Q: The target is the YcgL domain-containing protein ECA2367, and the binder is an antibody Fv with heavy (HC) and light (LC) chains, each numbered sequentially.

Target: MFCVIYRSVKRDQTYLYVEKKDDFSRVPEELMKSFGAPQLAMVLPLNGRKKLANADIEKVKLALQEQGFYLQVPPPVESLLTTPV

Starting design: VH: EVQLQESGPSLVKPSQTLSLTCSVTGDSVTSGRWSWIRKFPGNKLEYMGYIYYSGNTDYHPSLKSRISITRDTSKNQYYLQLNSVTTEDTATYYCASGLLDVWGAGTTVTVSS VL: DIVLTQSPATLSVTPGDSVSLSCRASQSLFMLLHWYQQKSHESPRLLIKYAKSLESGIPSRFSGSGSGTDFTLSINSVETEDFGMYFCQQADFGPPTFGGGTKLEIK

Structure prediction before any mutation:
Amino acid sequence: MFCVIYRSVKRDQTYLYVEKKDDFSRVPEELMKSFGAPQLAMVLPLNGRKKLANADIEKVKLALQEQGFYLQVPPPVESLLTTPV
Amino acid sequence: EVQLQESGPSLVKPSQTLSLTCSVTGDSVTSGRWSWIRKFPGNKLEYMGYIYYSGNTDYHPSLKSRISITRDTSKNQYYLQLNSVTTEDTATYYCASGLLDVWGAGTTVTVSS
Amino acid sequence: DIVLTQSPATLSVTPGDSVSLSCRASQSLFMLLHWYQQKSHESPRLLIKYAKSLESGIPSRFSGSGSGTDFTLSINSVETEDFGMYFCQQADFGPPTFGGGTKLEIK
Repeated sequence: MFCVIYRSVKRDQTYLYVEKKDDFSRVPEELMKSFGAPQLAMVLPLNGRKKLANADIEKVKLALQEQGFYLQVPPPVESLLTTPV
Repeated sequence: EVQLQESGPSLVKPSQTLSLTCSVTGDSVTSGRWSWIRKFPGNKLEYMGYIYYSGNTDYHPSLKSRISITRDTSKNQYYLQLNSVTTEDTATYYCASGLLDVWGAGTTVTVSS
Repeated sequence: DIVLTQSPATLSVTPGDSVSLSCRASQSLFMLLHWYQQKSHESPRLLIKYAKSLESGIPSRFSGSGSGTDFTLSINSVETEDFGMYFCQQADFGPPTFGGGTKLEIK
């Protein structure tokens, strides 16, 4: 099983995983609009156990199977504006 | 058609371990992923964790120190174990499919002396 | 964790009224927001996925709208079977989280 990973030009550190190169037919239209023009970043084999840098490979496999895509966003920026007591 | 059914005790004493079973029909517990969710008094829903097709688990960080989700593939069942329960663990417990589109009927567990 | 804030906490209506339920997210979800109904003594039932997509078998009086941080579930002409709890939910941004719910009750 392979996944194809695209980087967003509109949103930093945002990646879209699909099963087949250039096939976004299972991605919600409004998500693609917000994601922007996809830039091919990587083609990655998912057979055999490799860890992904910021994604659980089991989550990615099941998301691809169940919904046809996986969206990787950056973690929320921690706010230093809150003042603990 | 996928169906899930929870079973287990309705009353557990504080500091004990809560153990629940989810029986799955219409699909295999070795396919996809399977979850536990609970609903507290006051209608708050909390995701607890998943068990994946591989047998690996992913737990909510707040429960990670005391939760265990396991399965028995020969019985097509998966299980919740929650250690060191308190009265704050009183809830209705649901098992659900990976997309959370199919849920069991739920089982109410009271933690009380 | 993503916080989902639902409002109002309770809506009291008469059958035949049209209503809107709000869900606000602590960060953009794009359109990756889902709606569930839970009637008394029943398990949750998926109504709408991806903000707007009506689940198979759900009556057309239900509709969803919104994207980003603000989402709305609308019910045109509420029927007696529609009373119960409504939850929004996300599962694509960290651990799955649910809103606090809106209770739809008979006036």

How does it sit?

A: The HC lies along a target helix: HC Y52 and Y53 cover L62, HC S54 and N56 hydrogen-bond to E58, and HC R33 forms a salt bridge with E66. LC F30, L32, Y50 and F93 share a largely hydrophobic patch that includes the target's P28, L31, F69, L71 and V73. All structures and binding effects here are computed, not measured.

Q: What does HC G32K do?

A: The modelled interaction gets weaker. This CDR-H1 glycine only grazes the target's L62 and E66. Lysine might seem suited to the nearby glutamate, but the variant has no reliable pose, so crowding is only a possible explanation.

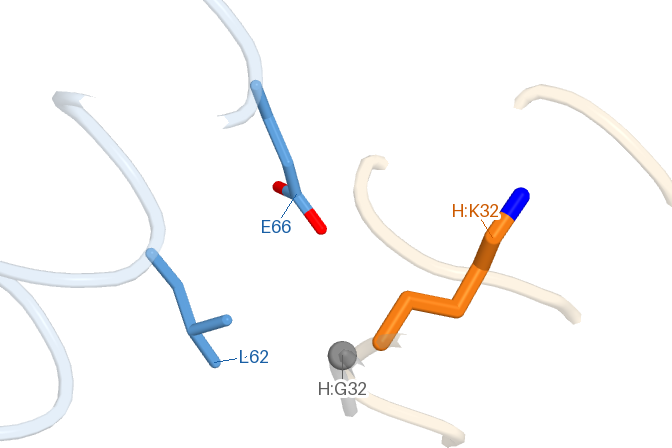
HC G32K near target L62 and E66, with the variant laid onto the earlier pose, the old side chain gray, the new one orange and target residues blue. Only one of the repeated predictions is pictured each time, with dashes for its possible hydrogen bonds; a bond that most other predictions lack is treated as absent in the text.

Q: And LC M31Y/L32I?

A: This design is predicted to bind more weakly. In CDR-L1, M31 rests on the target's P28 and E30, and L32 on F69. A rigid ring and a β-branched side chain may fit less well, but the pose is uncertain and neither edit can be singled out.

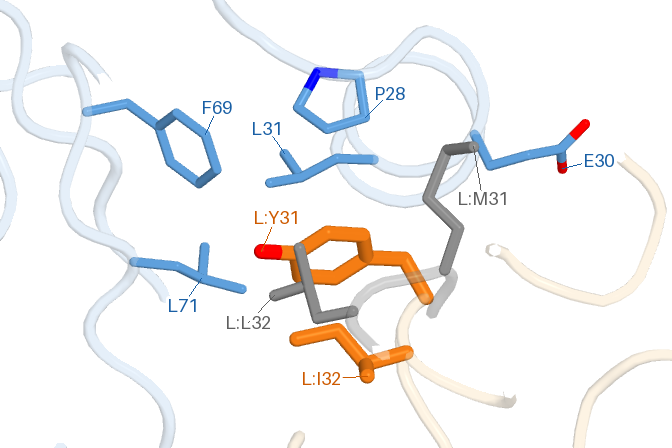
LC M31Y/L32I beside target P28, E30, L31, F69 and L71.

Q: What about HC Y52I?

A: The modelled interaction gets stronger, making this the working design. In CDR-H2, isoleucine touches the target's E58 and L62, just as tyrosine does. Elsewhere, HC S31 gains a hydrogen bond to Q65, HC Y53 reaches K61 and LC L32 reaches L71, while LC K52 loses its salt bridge to E30. The smaller side chain may let its neighbours settle closer.

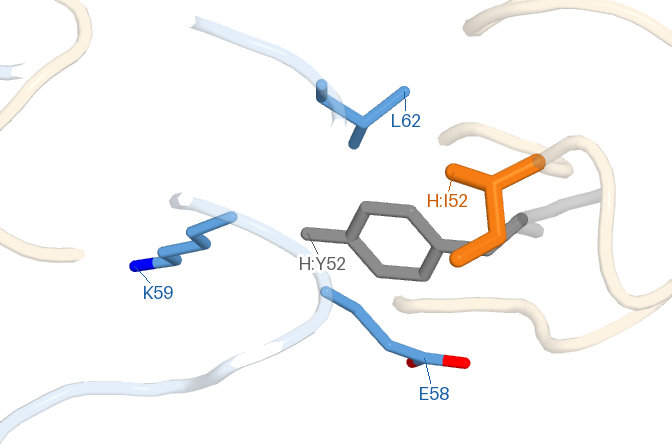
HC Y52I beside target E58, K59 and L62.

Q: How does HC L99P with LC Y50F fare?

A: It is predicted to bind more tightly, and both edits join the working design. In CDR-H3, proline keeps leucine's contact with the target's E66 but loses Q67. In CDR-L2, phenylalanine gives up tyrosine's hydrogen bond to Q67, still lies against Q67 and F69, and adds P28 and L31. A nonpolar ring plausibly suits those neighbours, though the credit cannot be divided.

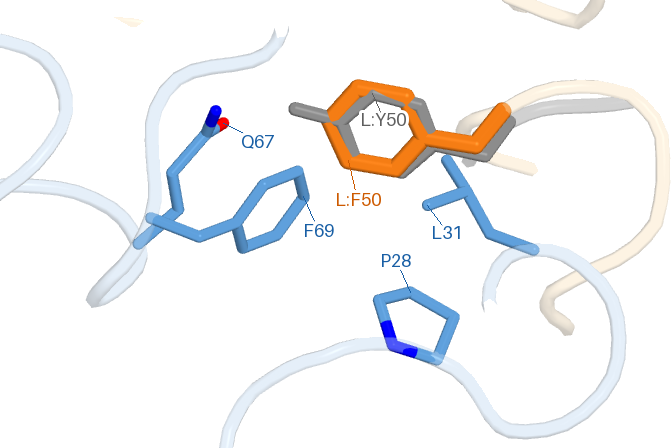
LC Y50F among target P28, L31, Q67 and F69.

Q: What happens with LC F30W?

A: The modelled interaction strengthens, and the edit is kept. Tryptophan retains phenylalanine's contacts with the target's R11, S34, L71 and V73 and adds T14, L31 and F35, so the larger ring probably fills this hollow better. The LC K52 salt bridge to E30 also returns, while the HC S31 hydrogen bond goes.

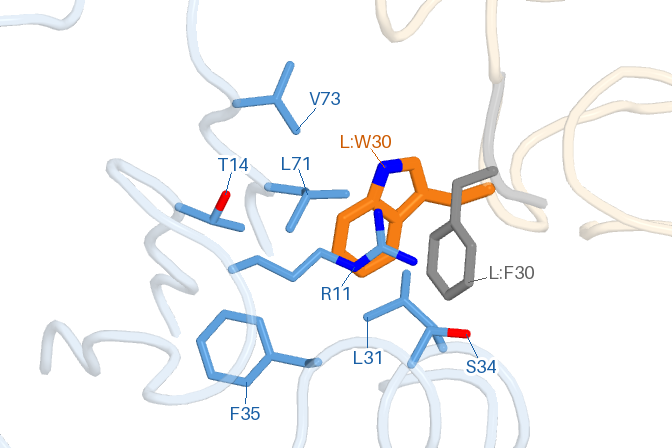
LC F30W among target R11, T14, L31, S34, F35, L71 and V73, with the old binder laid onto the new pose.

Q: What about HC Y53W with LC M31I/F93Y?

A: Predicted binding is much weaker. In the working design, HC Y53 touches the target's L62, LC M31 touches E30 and L31, and LC F93 touches L71 and V73. All three contact sites change shape at once, and without a dependable pose the cause is unclear.

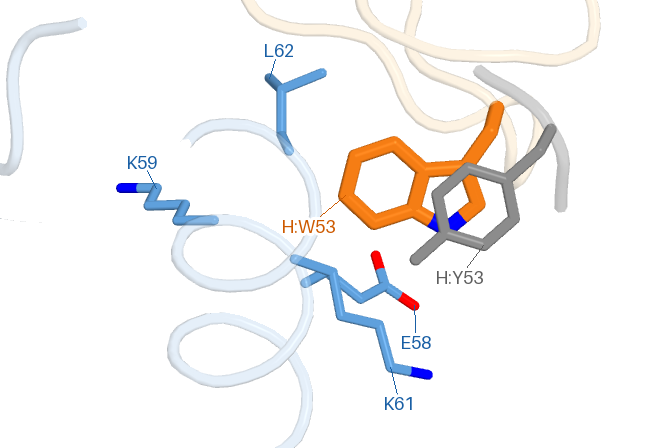
HC Y53W near target E58, K59, K61 and L62.

Q: And HC I52V with LC L32F/D92Y?

A: The modelled interaction becomes far weaker. HC V52 keeps the target's E58 and L62, and LC F32 adds L71 to L31 and F69. In CDR-L3, however, Y92 loses aspartate's hydrogen bond to Q67 and only brushes V73. LC W30 also loses F35 and V73, and LC F93 loses L71, suggesting that the two new rings displace useful neighbours.

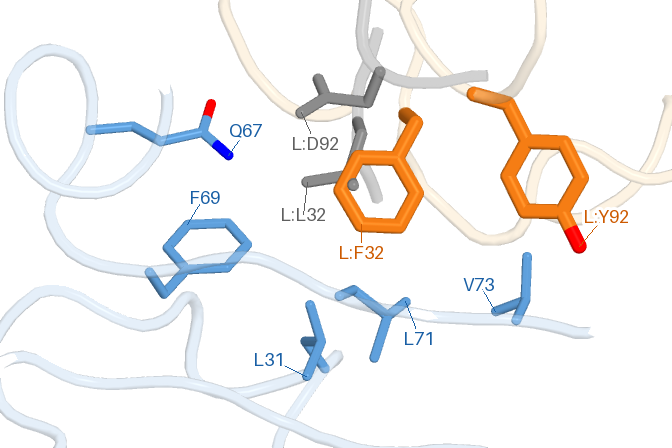
LC L32F/D92Y beside target L31, Q67, F69, L71 and V73.

Q: What does LC W30N do?

A: It is predicted to bind much more weakly. Asparagine hydrogen-bonds to the target's R11 and still touches L71, but leaves T14, L31, S34, F35 and V73. The new polar bond apparently cannot replace the ring's broad packing.

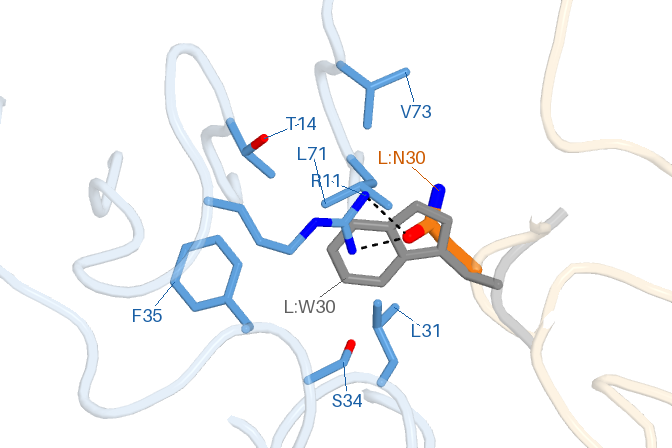
LC W30N among target R11, T14, L31, S34, F35, L71 and V73.

Q: How about HC R33K/S54A with LC F50G?

A: The modelled interaction weakens greatly, and no trustworthy pose emerges. Lysine shortens the side chain that bridges to the target's E66, alanine removes the hydroxyl bonded to E58, and glycine deletes the ring against P28, Q67 and F69. Any of these could matter.

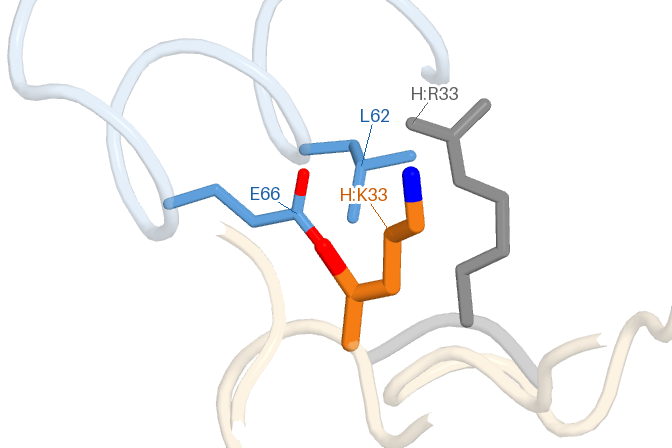
HC R33K near target L62 and E66.

Q: What comes of HC Y53W with LC G94D?

A: This design is predicted to bind far more weakly. HC W53 adds the target's K61 to L62, and LC D94 forms a salt bridge with K59 where glycine has no steady contact. Meanwhile, LC L32 loses L31, and the hydrogen bonds from LC S67 to E30 and LC D92 to Q67 disappear. Those losses may outweigh the gains.

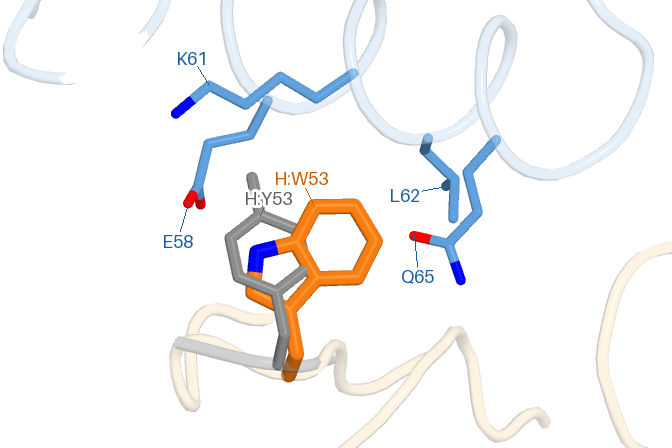
HC Y53W beside target E58, K61, L62 and Q65.

Q: And HC S31P/P99I with LC F50I?

A: The modelled interaction is much weaker. In the working design, HC S31 skims the target's Q65, HC P99 touches E66, and LC F50 covers P28, Q67 and F69. Moving prolines could reshape two loops, and isoleucine lacks a flat ring, but the pose is too uncertain to say.

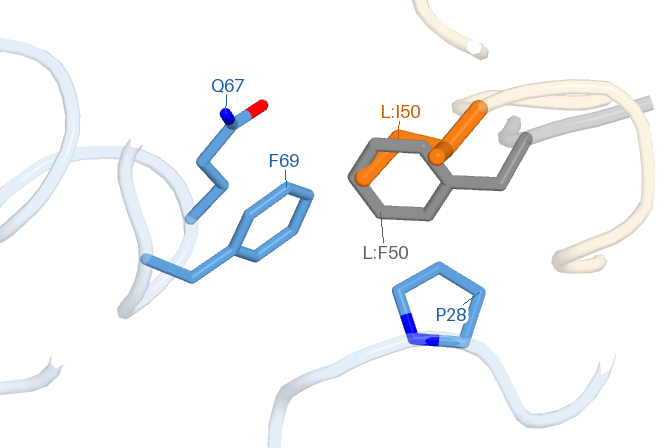
LC F50I near target P28, Q67 and F69.

Q: What does HC Y53W do alone?

A: Predicted binding weakens sharply. Tryptophan again touches the target's K61 as well as L62, but LC M31 and L32 both lose L31, and LC S67 loses its hydrogen bond to E30. In this setting, the bulkier ring may shift the Fv at the LC's expense.

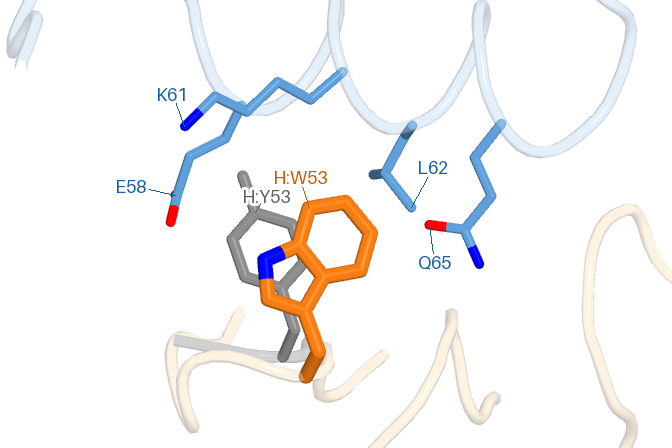
HC Y53W alone, beside target E58, K61, L62 and Q65.

Q: What about HC Y53W with LC D92L/G94D?

A: The modelled interaction gets stronger, and all three edits enter the working design. HC W53 touches the target's K61 and L62, and LC D94 pairs with K59. LC L92 trades aspartate's hydrogen bond to Q67 for packing on L71 and V73, while LC F93 gives up L71. Only D92L separates this from the much weaker Y53W/G94D design, so leucine makes the difference in this combination, probably by matching that hydrophobic surface. Whether the other two edits help here is unresolved.

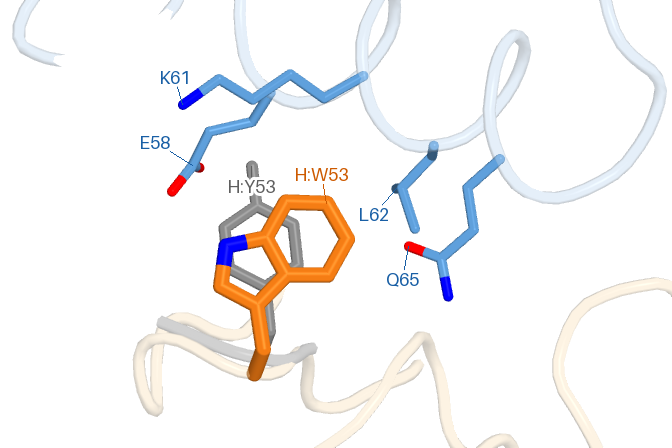
HC Y53W beside target E58, K61, L62 and Q65.

Q: How does HC G32D/Y50E with LC L92F fare?

A: It is predicted to bind far more weakly. HC Y50 ordinarily hydrogen-bonds to the target's K59 and touches L62, HC G32 grazes Q65, and LC L92 sits on L71 and V73. Two new acids near a helix bearing E58 and E66 could be repelled, or phenylalanine could be too bulky; no convincing pose is available to decide.

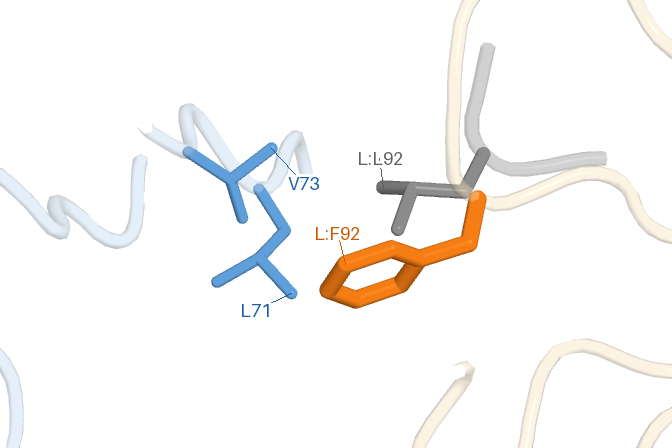
LC L92F near target L71 and V73.

Q: And LC W30N in this working design?

A: The modelled interaction gets weaker. As before, asparagine hydrogen-bonds to the target's R11 and keeps L71 but abandons the rest of the hollow. The ring appears to matter in both backgrounds.

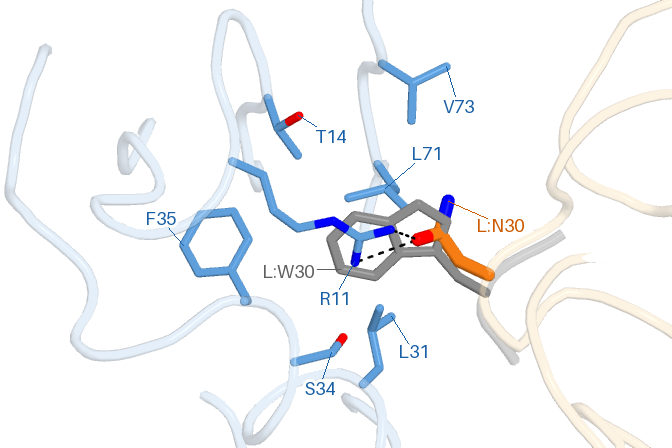
LC W30N beside target R11, T14, L31, S34, F35, L71 and V73.

Q: What does HC N56H do?

A: Predicted binding is about the same, and the working design keeps asparagine. Histidine loses the hydrogen bond to the target's E58 and hardly touches it, which suggests that this contact contributes little.

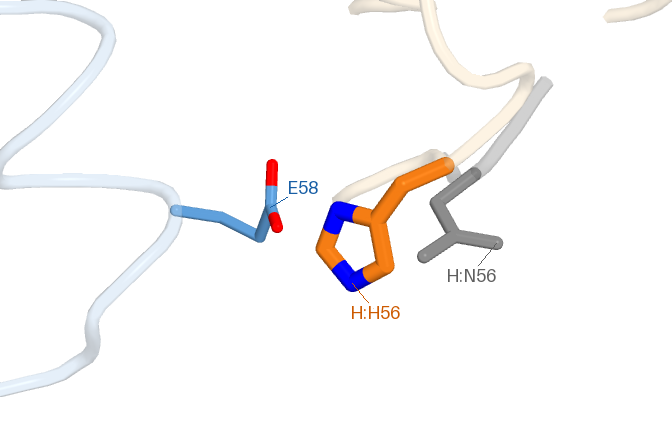
HC N56H beside target E58.

Q: Which design is best overall?

A: The one carrying HC Y52I/Y53W/L99P and LC F30W/Y50F/D92L/G94D. It has a confident modelled interface and is predicted to bind much more tightly than the start.

Final design: VH: EVQLQESGPSLVKPSQTLSLTCSVTGDSVTSGRWSWIRKFPGNKLEYMGYIIWSGNTDYHPSLKSRISITRDTSKNQYYLQLNSVTTEDTATYYCASGPLDVWGAGTTVTVSS VL: DIVLTQSPATLSVTPGDSVSLSCRASQSLWMLLHWYQQKSHESPRLLIKFAKSLESGIPSRFSGSGSGTDFTLSINSVETEDFGMYFCQQALFDPPTFGGGTKLEIK

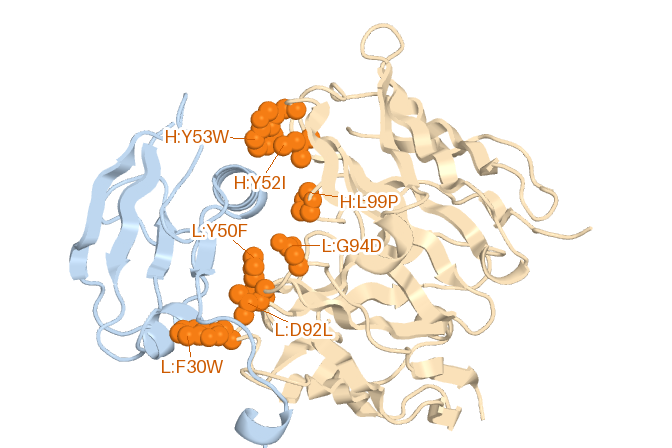
The whole final complex, with the target pale blue, the binder pale orange and side chains that differ from the start as orange spheres.

Q: What does this target want from a binder?

A: The predictions most clearly favor hydrophobic packing from the LC: tryptophan at LC 30, in the hollow around the target's L31, F35 and L71, and leucine at LC 92, against L71 and V73. They also favor isoleucine over tyrosine at HC 52, against the target's L62. LC F50 on P28 and F69 is supported only together with HC P99. Salt bridges from HC R33 to E66, HC D58 and LC D94 to K59, and LC K52 to E30 complete the modelled interface, though their separate worth is untested. HC 56 tolerates either asparagine or histidine.

The predictions argue against a small polar residue at LC 30, lysine at HC 32, and tryptophan at HC 53 without the accompanying CDR-L3 edits. Replacing LC M31, L32 or F50, or putting a ring at LC 92, appears only in weaker combinations, so those warnings are less certain. Here, a new hydrogen bond or salt bridge does not seem to repay lost hydrophobic packing.